# Minibinder variants against an AbiEii/AbiGii family nucleotidyl transferase

A loop phenylalanine, flanked by aspartates and arginines, is the landmark of this site on a Pseudomonadota nucleotidyl transferase of the AbiEii/AbiGii toxin family.

Target sequence: MTTGAQIRKMVKPLLERHDDLAMVGRFMVVKPIHHLRRGVYIDYCRTPRMFDPRTVVDILIPAKDPGSLGLGDFLTDPGIGYWDSTNPDAVERFFSLLEKKILPKLRSTTTFDQYQELAAYYRATAGYYDRQRFVEMLIATAKGDFELALSILEPQQDKQRYLTTIAPSFYPALLARDRIEIAKVLHEWEALAVQKCKLEKFWEPTPFPLELEGA

Starting minibinder, 92 residues: MLITFEQLKKLVEELDKDPDSYVKAVIEIDVGDSGIYFAIQLTVVSKKGVAQYYANFSSSDVSLDEVEKLIRKLIKLVESIQGQAIVSYSLI

Backbone model:
């Protein structure tokens, strides 16, 4: 089984070349973290020395489940499909893939609108799944579009009950268009997600769009 | 490639018989008032190359017993050969 120490040793040259990258466990994150977690998850293989990298773009609200990886795809080495951390040519192909294709896309995906563009790409190519409507509601809320958020949430009583469980004031505040209480809940959720994912060192608390003038 | 539940079942049966292939999977399960929704992303590596498949279906379209059997076989296939299955489950 591939170890975290082996992964950290393998990626060290890449981290030295890119000051906006850091490892959190097996997750290579792109700094700074505002409202999105962006990076490459490097999962283990049962075959020693092999690893399975997957791109990740995820929103942090509502208090992110550590097991969820959000939007992304597995990255495959041409010809064999998984990557050998002890083969210098494979590692160089991995770094080239990241530097030329993956990191530019991750670095440019910083806003909720850019997240939504990526989500639309996956919907068009991989099909729609119901979880994305809940994420659309959360993003609409973060952008201050409370009418859209309510329209999505109104027919989903299971989601209303879930939200009431994790933040009793959220749904009432949304109904009342209470921007101050909504913003407070979103910041509390994000801070909790940052703590659960061990991202505190790289996180920069940032106003949500709903808090900006003209929102 | 977007495929149906029946196409996914057939694909998994063929992969179970192919010692030269391996499989990576992400399985997302969303539980709601109106049903259970499944989104499966499957990457197959074989002598023919690398293929990606996507299957989306719900408990109103397919039998939950058939889905459970398929998911259990898929997880064993991924874990017994190489690679991983990422299972994400949500009550939201």
């Amino acid at each position: 089984m591939t170890t975290g120490a082996q992964i950290r040793k393998m990626v060290k040259p890449l981290l030295e070349r890119h000051d906006d990258l850091a490892m959190v466990g097996r997750f290579m994150v792109v700094k700074p973290i505002h409202h999105l977690r962006r990076g490459v998850y490097i999962d283990y293989c049962r075959t020693p020395r092999m690893f399975d990298p997957r791109t990740v773009v995820d929103i942090l609200i509502p208090a992110k489940d550590p097991g969820s990886l959000g939007l992304g795809d597995f990255l495959t080495d041409p010809g064999i499909g998984y990557w050998d951390s002890t083969n210098p040519d494979a590692v160089e192909r991995f770094f080239s893939l990241l530097e030329k294709k993956i990191l530019p896309k991750l670095r440019s995906t910083t806003t909720f609108d850019q997240y939504q563009e990526l989500a639309a790409y996956y919907r068009a190519t991989a099909g729609y799944y119901d979880r994305q409507r809940f994420v659309e509601m959360l993003i609409a809320t973060a952008k201050g579009d409370f009418e859209l958020a309510l329209s999505i949430l109104e027919p989903q009583q299971d989601k209303q009950r879930y939200l009431t469980t994790i933040a009793p004031s959220f749904y009432p505040a949304l109904l009342a268009r209470d921007r101050i209480e909504i913003a407070k809940v979103l910041h509390e959720w994000e801070a909790l997600a940052v703590q659960k994912c061990k991202l505190e060192k790289f996180w920069e608390p940032t106003p949500f769009p709903l808090e900006l003038e003209g929102a | 490639m977007l495929i149906t539940f029946e196409q996914l079942k057939k694909l998994v049966e063929e992969l179970d018989k192919d010692p030269d292939s391996y499989v990576k999977a992400v399985i997302e399960i969303d539980v709601g008032d109106s049903g259970i929704y499944f989104a499966i992303q499957l990457t197959v590596v074989s002598k023919k190359g690398v293929a990606q498949y996507y299957a989306n279906f719900s408990s109103s379209d397919v039998s939950l017993d058939e889905v459970e059997k398929l998911i259990r076989k898929l997880i064993k296939l991924v874990e017994s050969i190489q690679g991983q299955a990422i299972v994400s489950y949500s009550l939201i």

Every structure and every verdict on binding here was computed, not measured. Swaps always refer to the binder, and each variant was built on and compared with the best design so far, called the working design.

Variant 1. D33K reversed the charge of a binder loop aspartate that formed a salt bridge with target Arg161 and lay against target Asp158. The variant was predicted to underperform the working design and was dropped. It could not be placed reliably on the target, so repulsion from Arg161 is only a plausible explanation.

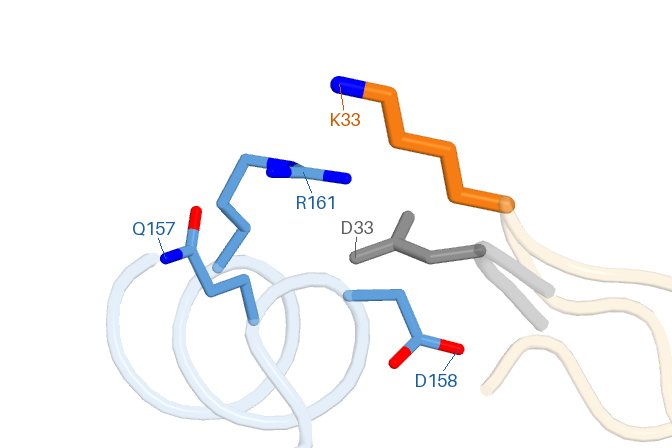
D33K laid onto the earlier design's pose, with the old side chain gray, the new one orange, and target Gln157, Asp158 and Arg161 blue. Dashes in these pictures mark polar contacts in a single prediction; some don't hold up in repeat predictions, and the text doesn't count them.

Variant 2. Q84H replaced a loop glutamine that touched and hydrogen-bonded to target Asp43. It was a large gain for predicted binding and entered the working design. The histidine made both kinds of contact with target Asp43 and Tyr44, and binder strand 1 gained contacts too. A rigid, polar ring probably suited this spot by engaging both residues at once.

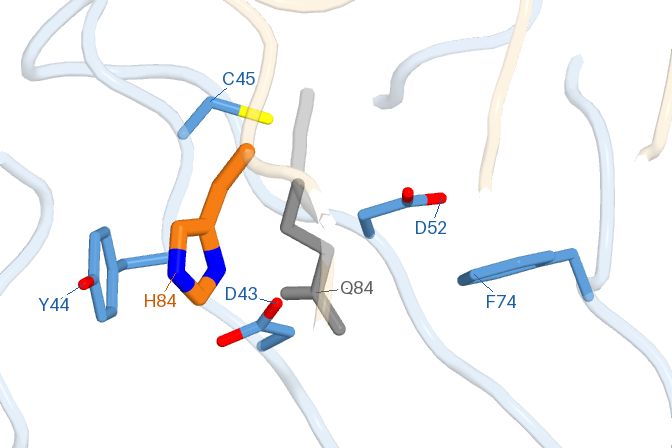
Q84H beside target Asp43, Tyr44 and Cys45.

Variant 3. E79N changed a helix 2 glutamate that lay against target Arg46 in a salt bridge. Modelled binding fell, and the glutamate stayed. Only a backbone hydrogen bond now linked this position to Arg46, suggesting that the charge or reach of glutamate mattered.

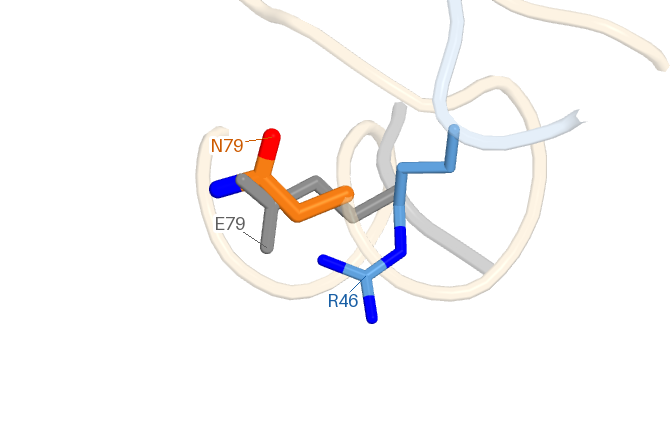
E79N beside target Arg46.

Variant 4. Y37K and I92R replaced a strand 2 tyrosine that grazed target Asp130 and the terminal isoleucine, which rested on target Lys159. Predicted affinity dropped sharply, and neither swap was kept. The new lysine paired with Asp130, but the arginine brought positive charge next to Lys159. That repulsion may have contributed, although the swaps were not tested separately.

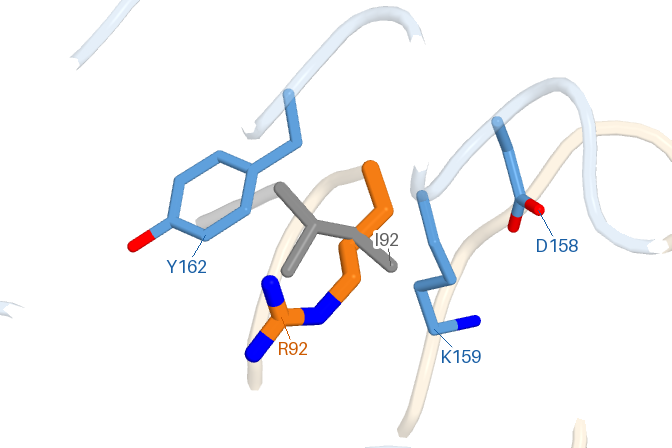
I92R near target Asp158, Lys159 and Tyr162.

Variant 5. Q82G removed a loop side chain that leaned on target Thr47, at a position whose backbone bonded to those of target Arg46 and Thr47. The variant roughly matched the working design in the prediction and was not adopted. Both backbone bonds survived, so the main chain apparently did the useful work here.

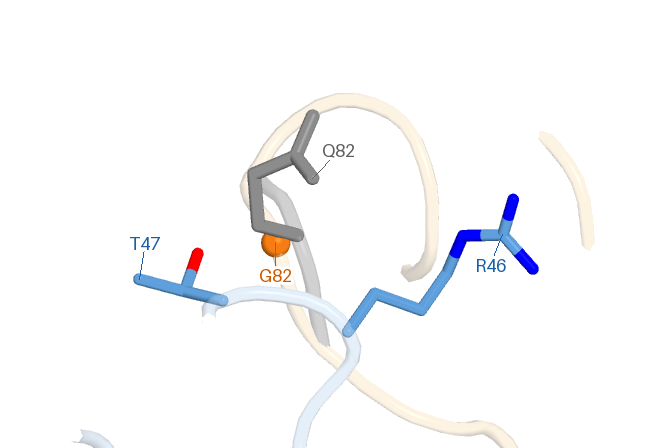
Q82G beside target Arg46 and Thr47.

Variant 6. G83Q added a side chain to a loop glycine that only brushed target Cys45, Arg46 and Tyr82. This was a heavy loss for computed binding, and the glycine stayed. No dependable model of the complex emerged. The loop may have lacked room for glutamine, or needed a backbone shape that favors glycine.

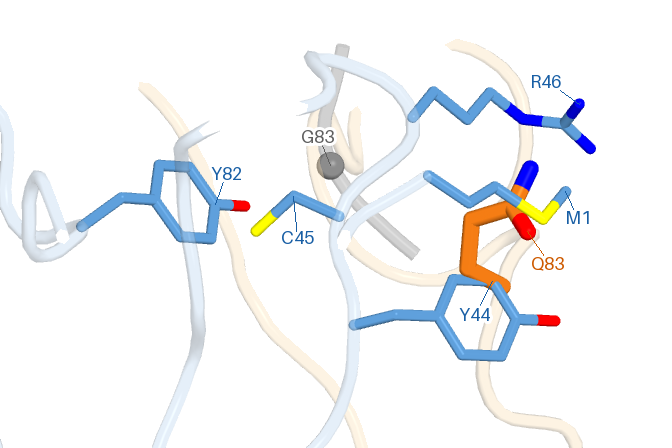
G83Q laid onto the earlier design's pose, near target Cys45, Arg46 and Tyr82.

Variant 7. T43L was combined with Q82G. The strand 2 threonine had scarcely reached target Phe74 and Thr76, while the glutamine rested on target Thr47. Predicted binding rose, and both swaps were carried forward. Leucine packed against Phe74 and Thr76, and glycine kept a backbone bond to target Arg46. Since Q82G alone had been neutral, leucine's longer reach was the likely cause.

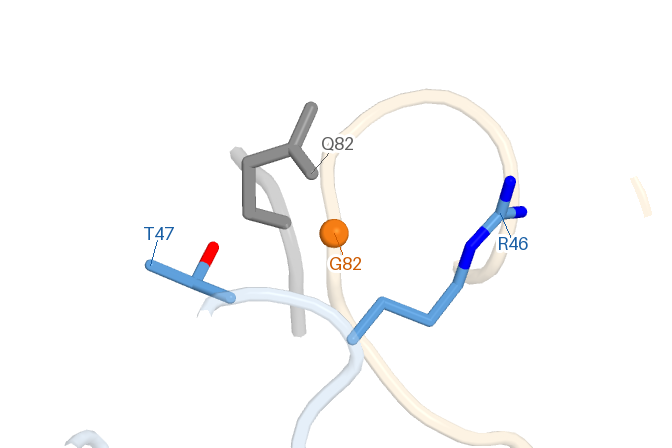
Q82G, made together with T43L, beside target Arg46 and Thr47.

Variant 8. Y54K replaced a strand 3 tyrosine that hydrogen-bonded to target Asp73 and sat against target Ala126. Expected affinity went down, so the tyrosine remained. Lysine still touched Ala126 and formed a salt bridge with Asp73, but a flexible charged chain was perhaps a poor substitute for a rigid ring.

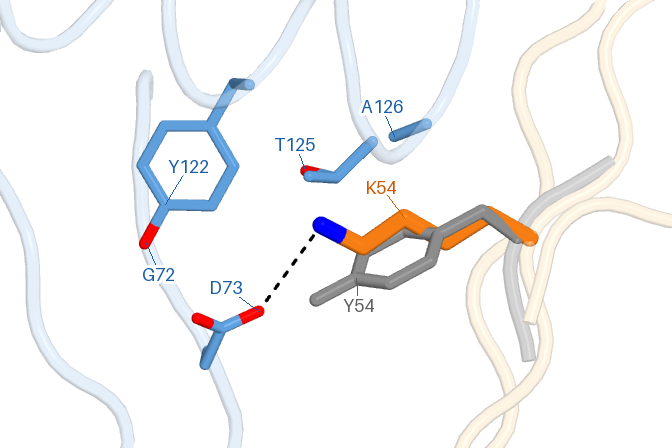
Y54K near target Asp73, Thr125 and Ala126.

Variant 9. E79W and Y89H altered the helix 2 glutamate, only lightly touching target Arg46 in this model, and a strand 4 tyrosine that skimmed target Asp65. The pair was predicted to underperform the working design and was discarded. Tryptophan lay against Arg46, while histidine hardly met target Asp65 and Ser68. Losing the acid may have hurt, as with E79N, but either swap could have been responsible.

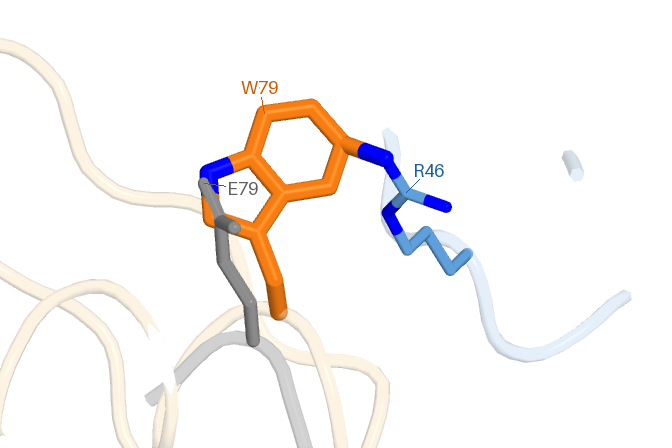
E79W beside target Arg46.

Variant 10. Q41V replaced a strand 2 glutamine that rested on target Phe74 and hydrogen-bonded to target Arg54, Asp73 and the Gly72 backbone. It was a loss for predicted binding and was not kept. Valine retained the Phe74 contact but made none of the hydrogen bonds, which probably explains the decline.

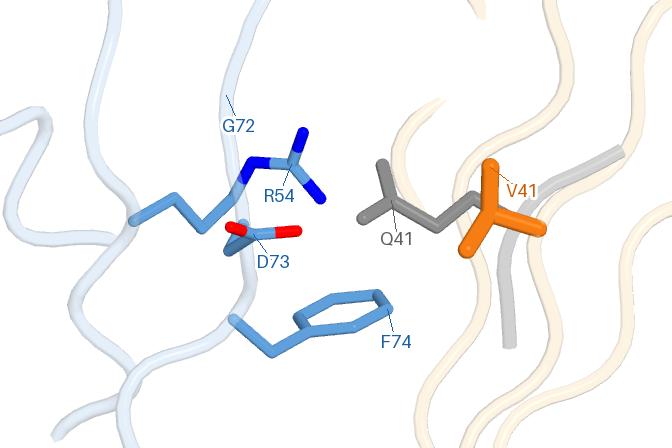
Q41V among target Arg54, Gly72, Asp73 and Phe74.

Variant 11. Q41E exchanged the same glutamine, with its polar partners and Phe74 contact, for an acid of similar shape. Modelled binding was flat, and the glutamine stayed. Glutamate still touched target Phe74 and formed a salt bridge with target Arg54, but sat near the like charge of target Asp73. Attraction and repulsion may have cancelled.

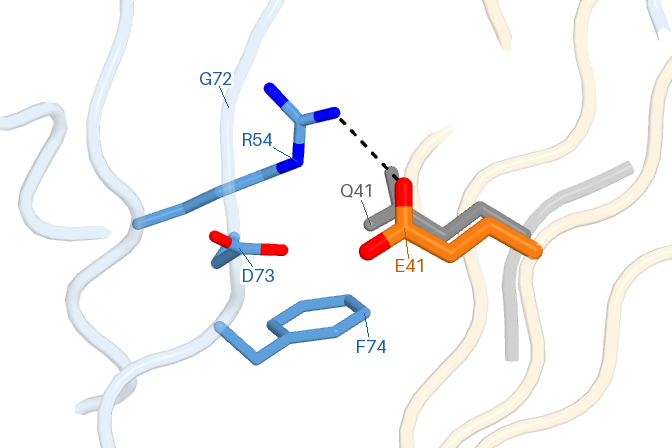
Q41E among target Arg54, Gly72, Asp73 and Phe74.

Variant 12. G32S and Y89I changed a strand 1 glycine and the strand 4 tyrosine, in marginal contact with target Asp158 and Asp65 respectively. Predicted affinity went up, and both joined the working design. Serine hydrogen-bonded to Asp158, whereas isoleucine remained almost clear of Asp65. The new bond is the visible explanation, though no variant isolated it.

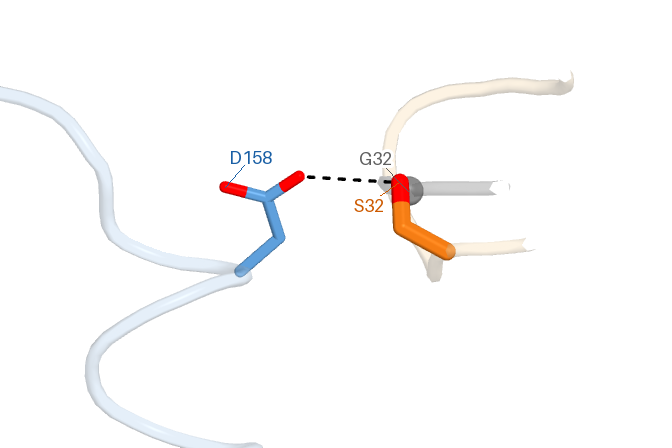
G32S beside target Asp158.

Variant 13. L2I swapped a loop leucine lying on target Ala126 and Gly127 for its isomer. Its computed binding was about level with the working design, which stayed unchanged. Isoleucine kept both contacts and added target Thr125, suggesting that this patch accepted either shape.

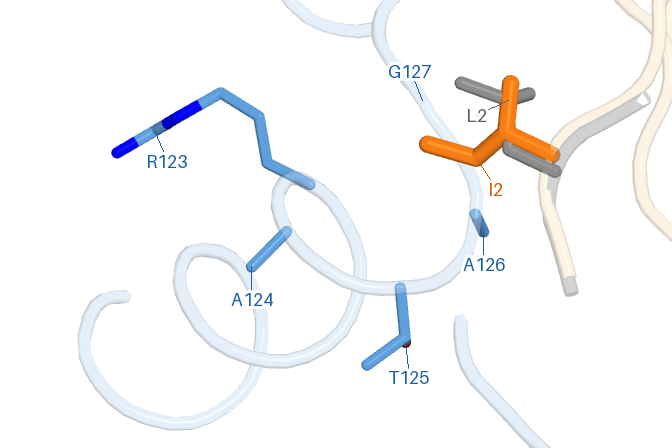
L2I beside target Thr125, Ala126 and Gly127.

Variant 14. L43K replaced the strand 2 leucine that packed against target Phe74 and Thr76. It was a gain for predicted binding and was adopted. Lysine kept the Phe74 contact and hydrogen-bonded to the backbone of target Leu75, while binder Glu79 regained its salt bridge with target Arg46. The progression from threonine to leucine to lysine suggests that this position rewarded length for packing, then a donor at the tip.

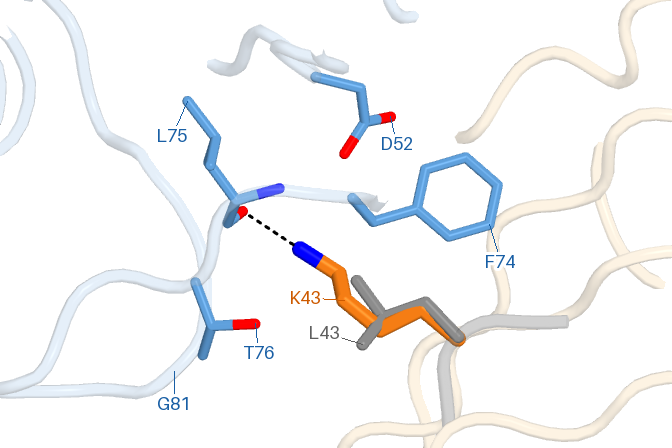
L43K near target Phe74, Leu75 and Thr76.

Variant 15. Y22I and H84V removed two polar rings. The strand 1 tyrosine had touched target Met50 and hydrogen-bonded to target Asp52, and the histidine had bonded to target Asp43 and Tyr44. Modelled binding declined, and both rings were retained. Isoleucine contacted target Ile80 and Tyr82 instead, and valine hardly reached the target. Lost hydrogen bonds were a likely cost, but each swap's share is unknown.

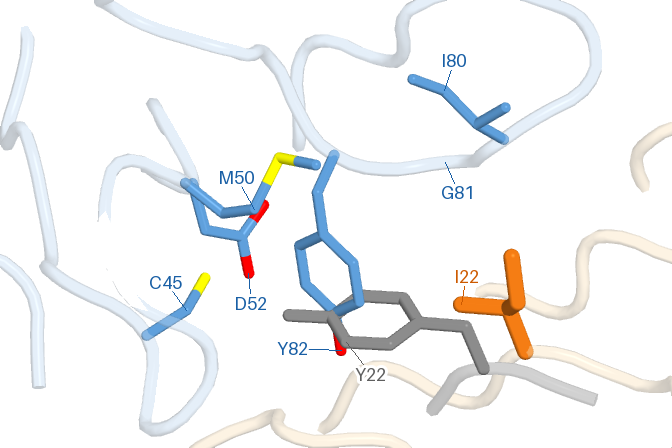
Y22I near target Met50, Asp52, Ile80 and Tyr82.

Variant 16. Y22V and G82D replaced that same tyrosine, beside target Met50 and Asp52, and the loop glycine whose backbone paired with target Arg46 and Thr47. Predicted affinity fell steeply, and the variant was dropped. Valine touched only target Tyr82. Aspartate hydrogen-bonded to Arg46 and Thr47, but the backbone-to-backbone pairing was gone. Losing that pairing, the Asp52 bond or both may have been to blame.

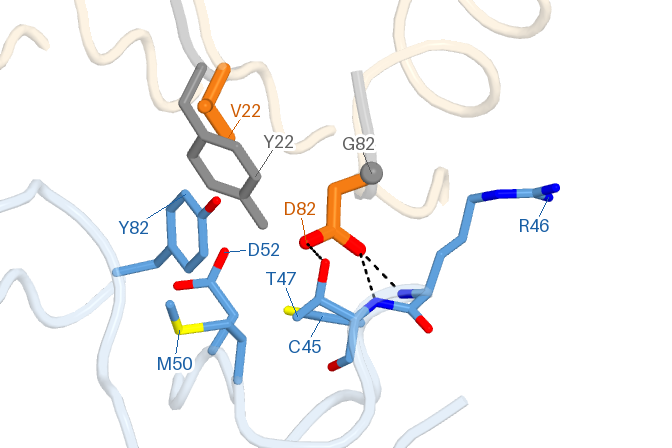
G82D and Y22V with target Arg46, Thr47, Met50, Asp52 and Tyr82.

The best design overall was variant 14, which differed from the start by G32S, T43K, Q82G, Q84H and Y89I. It was predicted to bind far better than the start, with a confidently modelled interface.

Final sequence: MLITFEQLKKLVEELDKDPDSYVKAVIEIDVSDSGIYFAIQLKVVSKKGVAQYYANFSSSDVSLDEVEKLIRKLIKLVESIGGHAIVSISLI

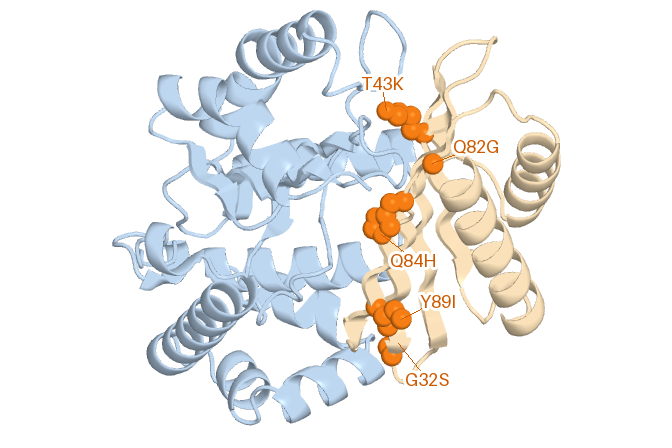
The final complex, with the target pale blue, the binder pale orange and side chains that differ from the start as orange spheres.

The predictions favored a binder sheet that covered target Phe74 with side chains able both to pack and to make polar contacts: lysine at binder position 43, and glutamine or glutamate at 41. They also favored polar rings, most clearly binder His84 against target Asp43 and Tyr44, along with binder Tyr54 and probably Tyr22. Binder Asp33 and Glu79 suited target Arg161 and Arg46, and binder Ser32 may have helped beside target Asp158. In the binder loop running past target Arg46, glycine was preferred at 83, while 82 accepted glycine or glutamine, both of which preserved backbone pairing.

The predictions disfavored short hydrophobic residues in place of hydrogen-bonding ones, removal of the acids facing those arginines, added bulk at binder position 83 and possibly positive charge near target Lys159. A new salt bridge was not in itself enough to improve predicted binding.